# A minibinder against serine acetyltransferase

The target is serine acetyltransferase from Gammaproteobacteria: MLDDFRADVRRLKAQPGYRGIAWWMLDQSFWVILTYRVLASARGTPLHAPVRILEKFAEFVFKCYVPTTATIGPGLVIWHAFGIIVNGKTRIGANCTLYARVCIGNRWPGDGTPVIGDNVTIGTGACIFGPVVIPDNYVVKANAVLTPASFARSANPPSHPEPSTGVAS

The starting design is a minibinder of 69 residues: SAYDERDVEQGLDDLATMSPEPRASFLGQLQMYAKGSKRFGYLYREVVKRMDPKLLADAMRRIAEAAAQ

The site consists mostly of target loops. Binder helix 1 lies along a polar stretch that includes target Thr71, Lys89, Arg91 and Thr113. Helix 2 covers a nonpolar patch formed by target Val115, Pro131, Val133 and Pro135, while the following loop and helix 3 reach toward target Gly117 and Asp136. All the structures and binding effects described here are computed, and none has been measured.

## Helix 1 and the rim of the site

Trial 1. Binder Asp13, on helix 1, forms a salt bridge with target Lys89. What happens when D13Y replaces its charge with an aromatic ring?

Prediction: The variant ranks about level with the starting design, which is kept. Tyr13 lies against Lys89 and hydrogen bonds to it, perhaps making up for the lost salt bridge.

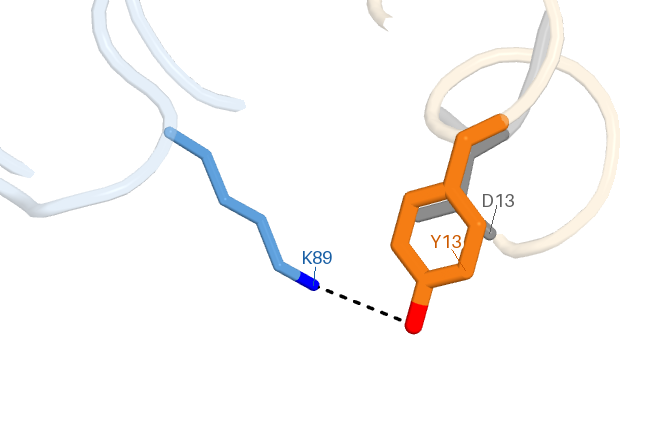
D13Y beside target Lys89, with the old side chain in gray, the new one in orange and the target's residues in blue. Dashes in these pictures mark polar contacts in a single prediction; the description keeps to bonds found in a majority of the models.

Trial 2. One turn along, binder Thr17 only grazes target Gly110. How does the much larger side chain of T17Y fare?

Prediction: Predicted binding is essentially unchanged, and the change is set aside. Tyr17 merely brushes target Lys89 and Gly110, while binder Asp7 stops packing against target Arg91. The ring apparently finds little to hold.

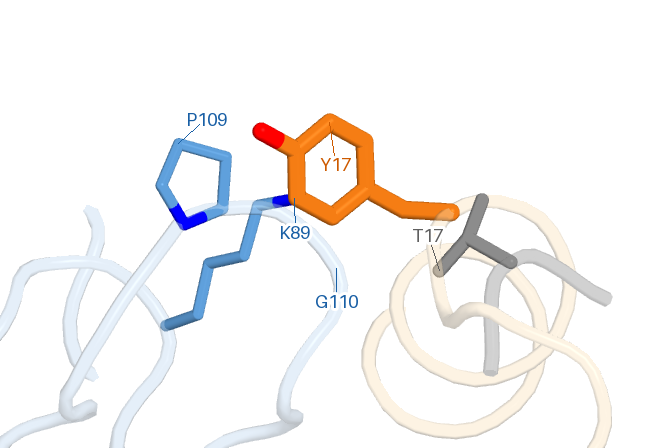
T17Y with target Lys89, Pro109 and Gly110.

Trial 3. Binder Ser37, in the loop after helix 2, hydrogen bonds to target Asp136. What does S37Y do by carrying the hydroxyl on a ring?

Prediction: This variant is predicted to bind worse, so serine stays. The variant cannot be placed reliably on the target, which leaves no contacts to explain the result.

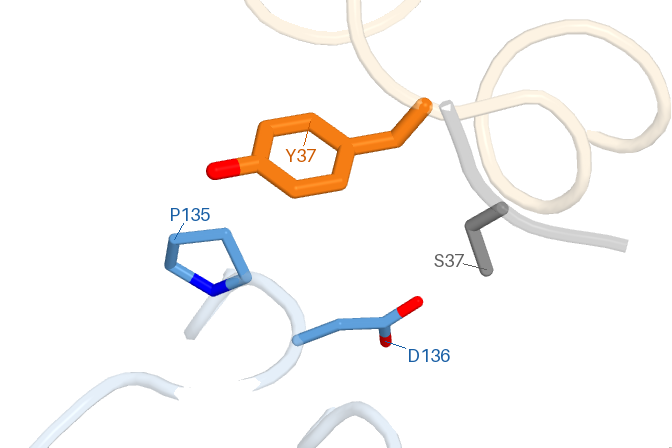
S37Y with target Pro135 and Asp136.

Trial 4. Back on helix 1, binder Gln10 rests against target Lys89 and Arg91. What follows when Q10D puts an acid near these basic residues?

Prediction: The ranking hardly moves, and glutamine is retained. Asp10 packs against Arg91 but not Lys89, and binder Asp7 loses its packing against Arg91. The shorter side chain forms no salt bridge, which may be why its charge brings no benefit.

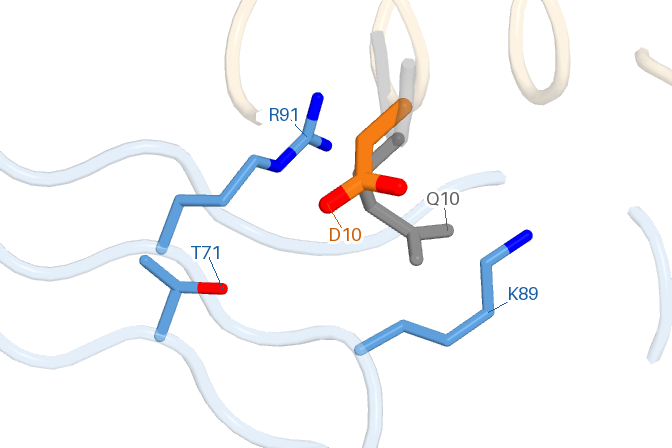
Q10D with target Thr71, Lys89 and Arg91.

## Helices 1 and 2, facing target Arg91 and Val133

Trial 5. Binder Leu30, on helix 2, sits against target Val133. How does the long, charged side chain of L30R compare?

Prediction: Predicted binding is weaker, and the starting design stands. The modelled arrangement is too uncertain to show new contacts, though a charge is plausibly a poor partner for nonpolar valine.

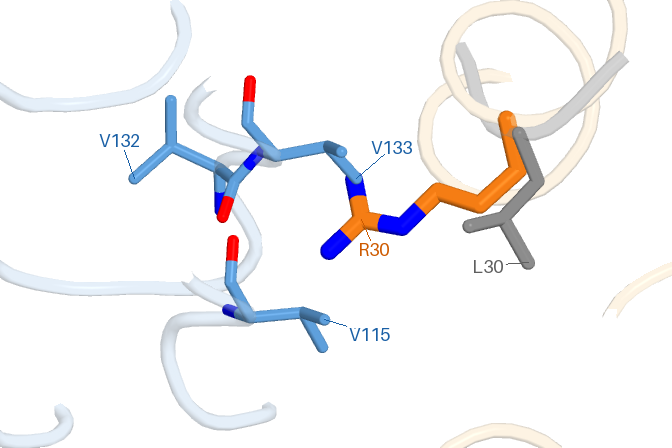
L30R, laid onto the earlier design's pose, with target Val115, Val132 and Val133.

Trial 6. Binder Gly11, in helix 1, makes only glancing contact with target Arg91. What happens when G11T gives it a small polar side chain?

Prediction: The variant ranks far better and becomes the best design so far. Thr11 hydrogen bonds to Arg91, while binder Asp7 loses its salt bridge and packing there. Binder Arg6 gains a hydrogen bond to the backbone of target Thr68, and binder Asp14 shifts its hydrogen bond to the backbone of target Thr113. The new bond to Arg91 probably helps, and replacing flexible glycine may also steady the helix.

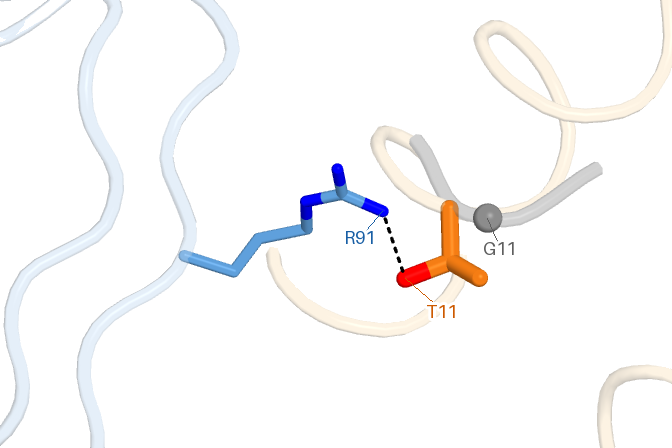
G11T with target Arg91.

Trial 7. On helix 2, binder Gln29 hydrogen bonds to the backbone of target Pro131 and Val133 and packs against Val133. With Thr11 now in place, how does the nonpolar change Q29I fare?

Prediction: It is predicted to bind far worse and is dropped. Ile29 still touches Val133, but its side chain cannot make the hydrogen bonds. Gains elsewhere, including binder Phe40 against target Pro135, do not compensate. Even this greasy patch seems to need a polar partner for its exposed backbone.

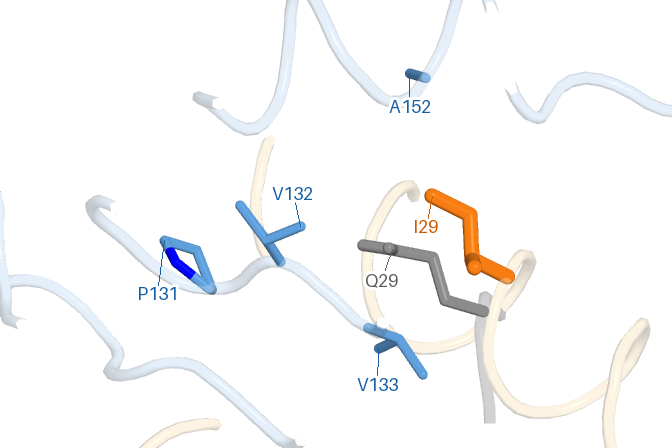
Q29I with target Pro131, Val132, Val133 and Ala152.

Trial 8. Binder Phe26, also on helix 2, lays its ring against target Val115, Pro131 and Val133. What is the effect of F26R?

Prediction: The design ranks worse, so phenylalanine remains. Arg26 keeps Val115 and hydrogen bonds to the backbone of target Thr113, but leaves Pro131 and Val133 and approaches positively charged target Arg91. Binder Met18 also loses Pro131, and binder Asp14 loses its bond to the Thr113 backbone. Poorer packing and charge repulsion probably both contribute.

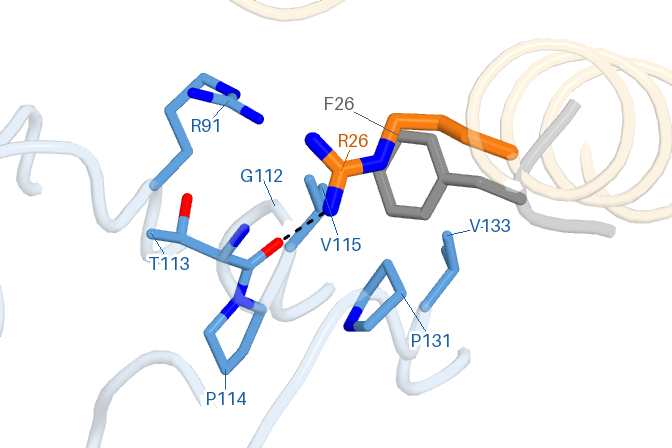
F26R with target residues including Arg91, Thr113, Val115, Pro131 and Val133.

Trial 9. Binder Leu30 still leans on target Val133. What if L30S makes this side chain small and polar?

Prediction: Predicted binding is far weaker, and leucine is kept. Ser30 scarcely reaches Val133, and binder Arg6 loses its bond to the backbone of target Thr68. The position appears to need enough hydrocarbon to cover the valine.

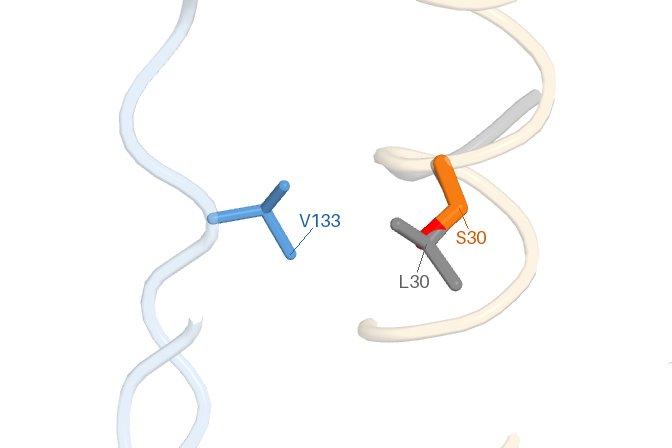
L30S with target Val133.

Trial 10. In the best design so far, binder Thr17 lightly touches target Lys89 and Gly110. What does a negative charge from T17D do here?

Prediction: The two designs rank about the same, so threonine stays. Asp17 forms a salt bridge with Lys89, and binder Arg6 is no longer close to target Arg43. An ion pair at the edge of an interface competes with water, which may explain the lack of gain.

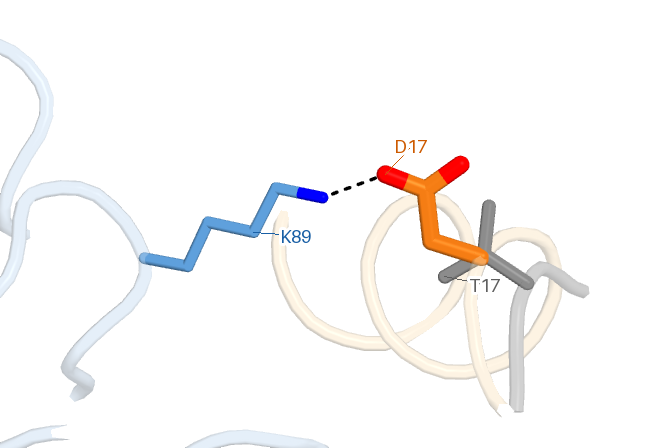
T17D with target Lys89.

Trial 11. Binder Asp14, on helix 1, forms a salt bridge with target Arg91, rests on target Gly112 and hydrogen bonds to the backbone of target Thr113. What happens when D14N keeps the shape but removes the charge?

Prediction: The variant ranks far worse and is set aside. Asn14 still meets Gly112 and hydrogen bonds to Thr113, but the salt bridge is gone. Binder Asp7 pairs with Arg91 again without rescuing the design, suggesting that the acid's exact location matters.

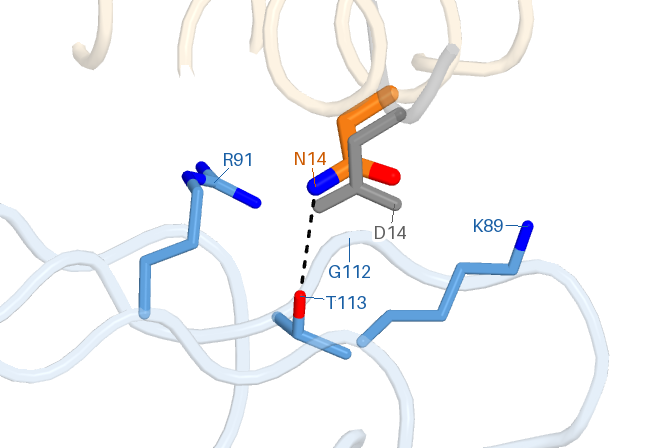
D14N with target Lys89, Arg91, Gly112 and Thr113.

## Helices 2 and 3 and the loop between them

Trial 12. Binder Phe40, on helix 3, presses against target Val115, Gly117 and Val133. How does the smaller nonpolar side chain of F40L compare?

Prediction: Predicted binding is stronger, making G11T+F40L the best design so far. Leu40 only skims target Val115, Gly117 and the stretch from Val133 to Asp136, so its own contacts do not explain the gain. Binder Phe26 and Gln29 now reach target Val132, however, and binder Asp14 adds a hydrogen bond to target Thr113. Less bulk here may let helix 2 settle more closely.

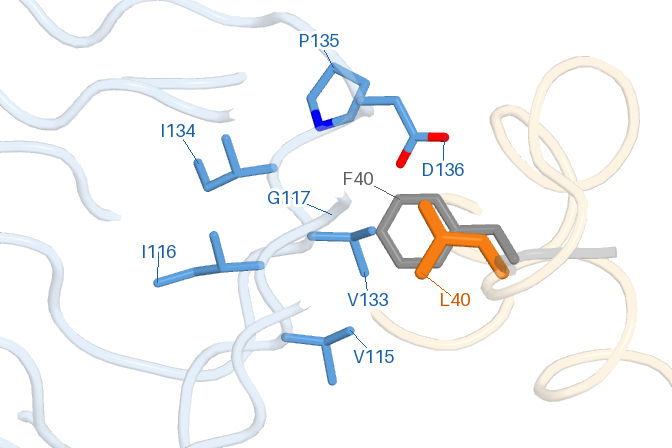
F40L with target residues including Val115, Gly117, Val133 and Pro135.

Trial 13. Binder Tyr33, on helix 2, now lies against target Val133, Pro135 and Phe151. What comes of exchanging its ring for an acid with Y33E?

Prediction: The variant is predicted to bind worse, and tyrosine stays. Glu33 keeps Val133 and Pro135 but loses Phe151, while binder Gln29 slips off target Val132. A carboxylate probably suits this nonpolar surface less well than a broad ring.

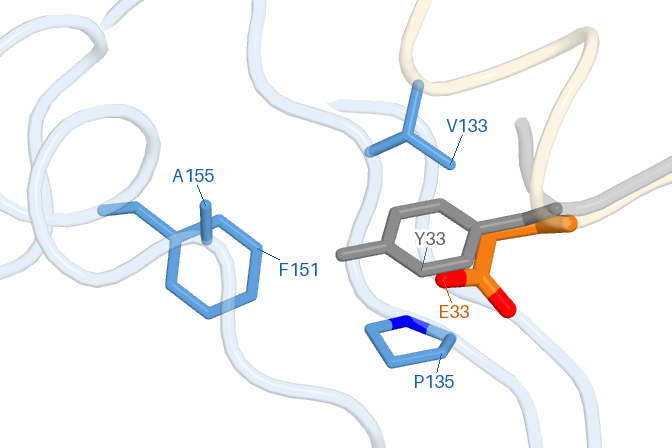
Y33E with target Val133, Pro135, Phe151 and Ala155.

Trial 14. In the loop, binder Ser37 still hydrogen bonds to target Asp136. How does S37H, which introduces a polar ring, fare?

Prediction: It ranks worse and is not carried forward. His37 packs against target Pro135 and Asp136 but lacks the hydrogen bond. Together with the tyrosine result, this suggests that a small hydrogen bond donor fits here better than a ring.

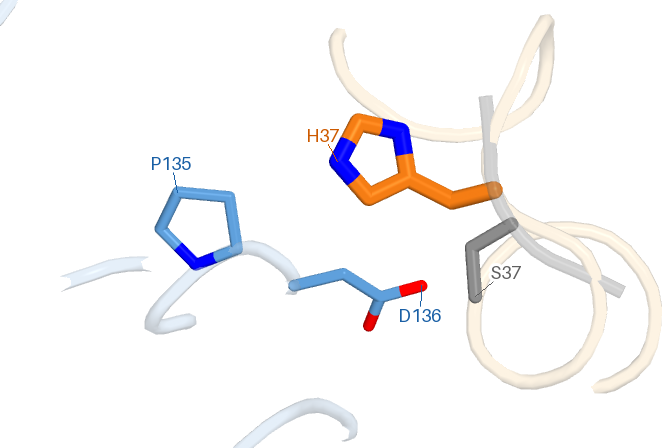
S37H with target Pro135 and Asp136.

Trial 15. Binder Leu30 remains in contact with target Val133. What does L30K do, with its flexible hydrocarbon stem and charged tip?

Prediction: Predicted binding is far weaker, so leucine again stays. Lys30 makes only faint contact with target Val115 and Val133, and binder Gln29 loses target Val132. Arginine, serine and lysine all rank below leucine, pointing to a need for nonpolar bulk.

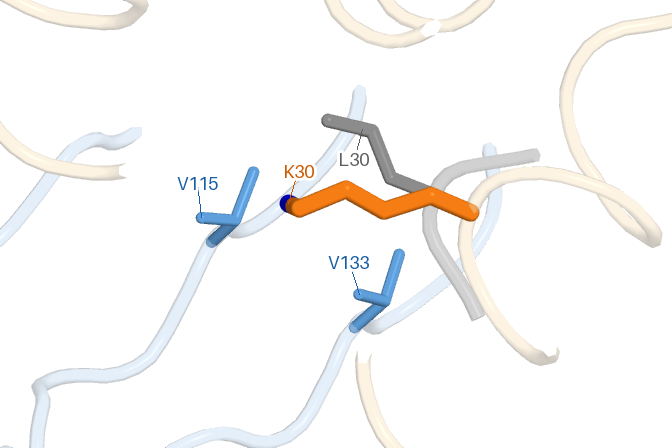
L30K with target Val115 and Val133.

Trial 16. Binder Arg39, on helix 3, touches target Gly93 and Asp118 and hydrogen bonds to the backbone of target Ile116. What happens when R39L makes it nonpolar?

Prediction: This design is predicted to bind worse, and arginine is retained. Leu39 rests against target Gly117 and Asp118 without the backbone bond, and binder Gln29 loses its bond to target Pro131. The backbone groups and acid nearby likely favor a polar, positive partner.

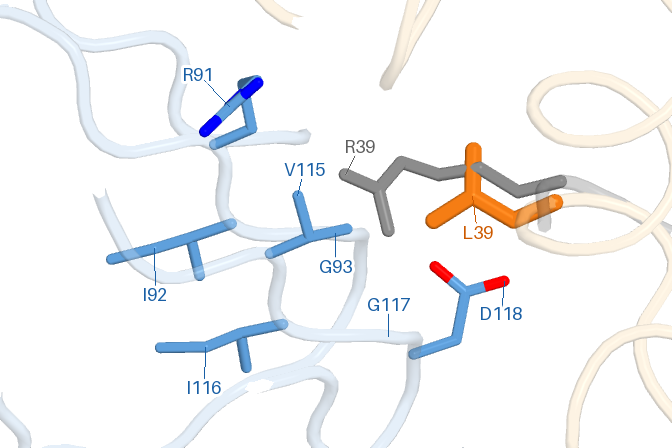
R39L with target residues including Gly93, Ile116, Gly117 and Asp118.

## The start of helix 1

Trial 17. Binder Asp7, originally paired with target Arg91, hardly touches it in the best design so far. What does the large ring of D7Y do?

Prediction: Predicted binding stays about the same, and the change is not kept. Tyr7 packs against target Thr71, Arg91 and Val115 and hydrogen bonds to the backbone of target Ile116. Binder Arg39 gives up its own bond to Ile116 and pairs with target Asp118, while binder Arg6 loses a backbone bond to target Thr69. The gains and losses may cancel.

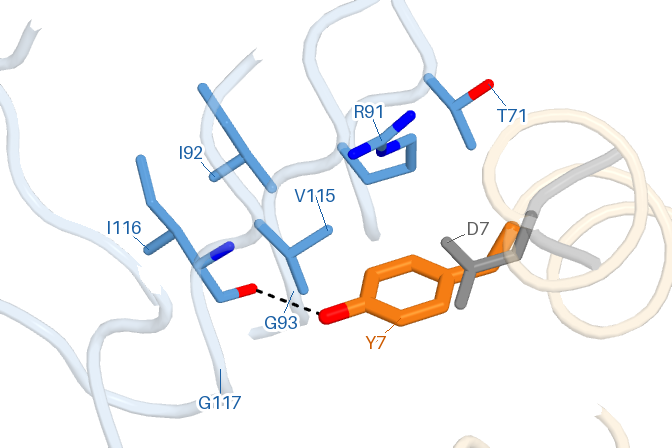
D7Y with target residues including Thr71, Arg91, Val115 and Ile116.

Trial 18. Binder Asp7 therefore still just brushes target Arg91. What if D7A trims it to a methyl group?

Prediction: The variant ranks better and becomes the best design so far. Ala7 packs against Arg91, binder Tyr3 gains packing against target Ile92, and binder Leu40 settles on target Gly117. Binder Arg39 trades its contacts with target Gly93 and Ile116 for a salt bridge with target Asp118. That trade also occurs with Tyr7, so it is unlikely to explain the gain alone. Alanine's small size and preference for helices may allow a closer fit.

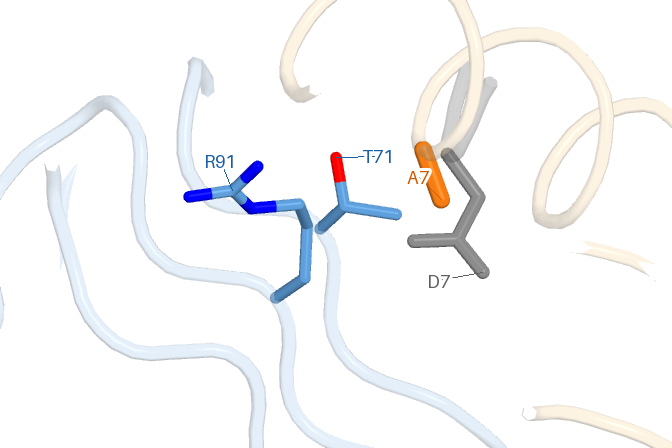
D7A with target Thr71 and Arg91.

## The whole interface

The best design overall is D7A+G11T+F40L. It is predicted to bind far better than the starting design, and its interface is modelled with confidence.

Its sequence is: SAYDERAVEQTLDDLATMSPEPRASFLGQLQMYAKGSKRLGYLYREVVKRMDPKLLADAMRRIAEAAAQ

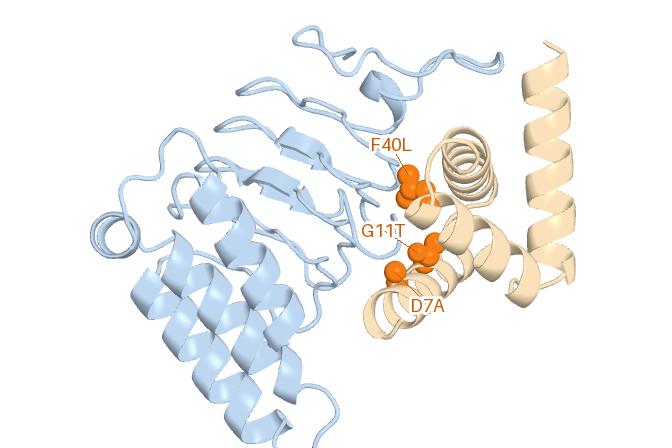
The final complex, with the target in pale blue, the binder in pale orange and the side chains that differ from the start as orange spheres.

What does this target want from a binder? Around target Arg91, the predictions favor an acid at binder position 14, a hydrogen bonding threonine at 11 and a small alanine at 7. Binder positions 10, 13 and 17 are indifferent to the changes tried. Binder Tyr3 and Arg6 contact the loop around target Thr71, but their importance is untested.

Over the patch around target Val133, the predictions favor aromatic rings at binder positions 26 and 33, a nonpolar leucine at 30, and a glutamine at 29 to hydrogen bond with the target backbone. Further along the binder, they favor a small serine at 37 for target Asp136, arginine at 39 near target Asp118, and leucine over phenylalanine at 40.

The predictions disfavor putting charges on the nonpolar patch, removing the charge of binder Asp14 or the hydrogen bonds of binder Gln29, and placing rings at binder position 37. They reward side chains that suit both the target and their own neighbors more consistently than they reward added bulk or an extra salt bridge at the rim.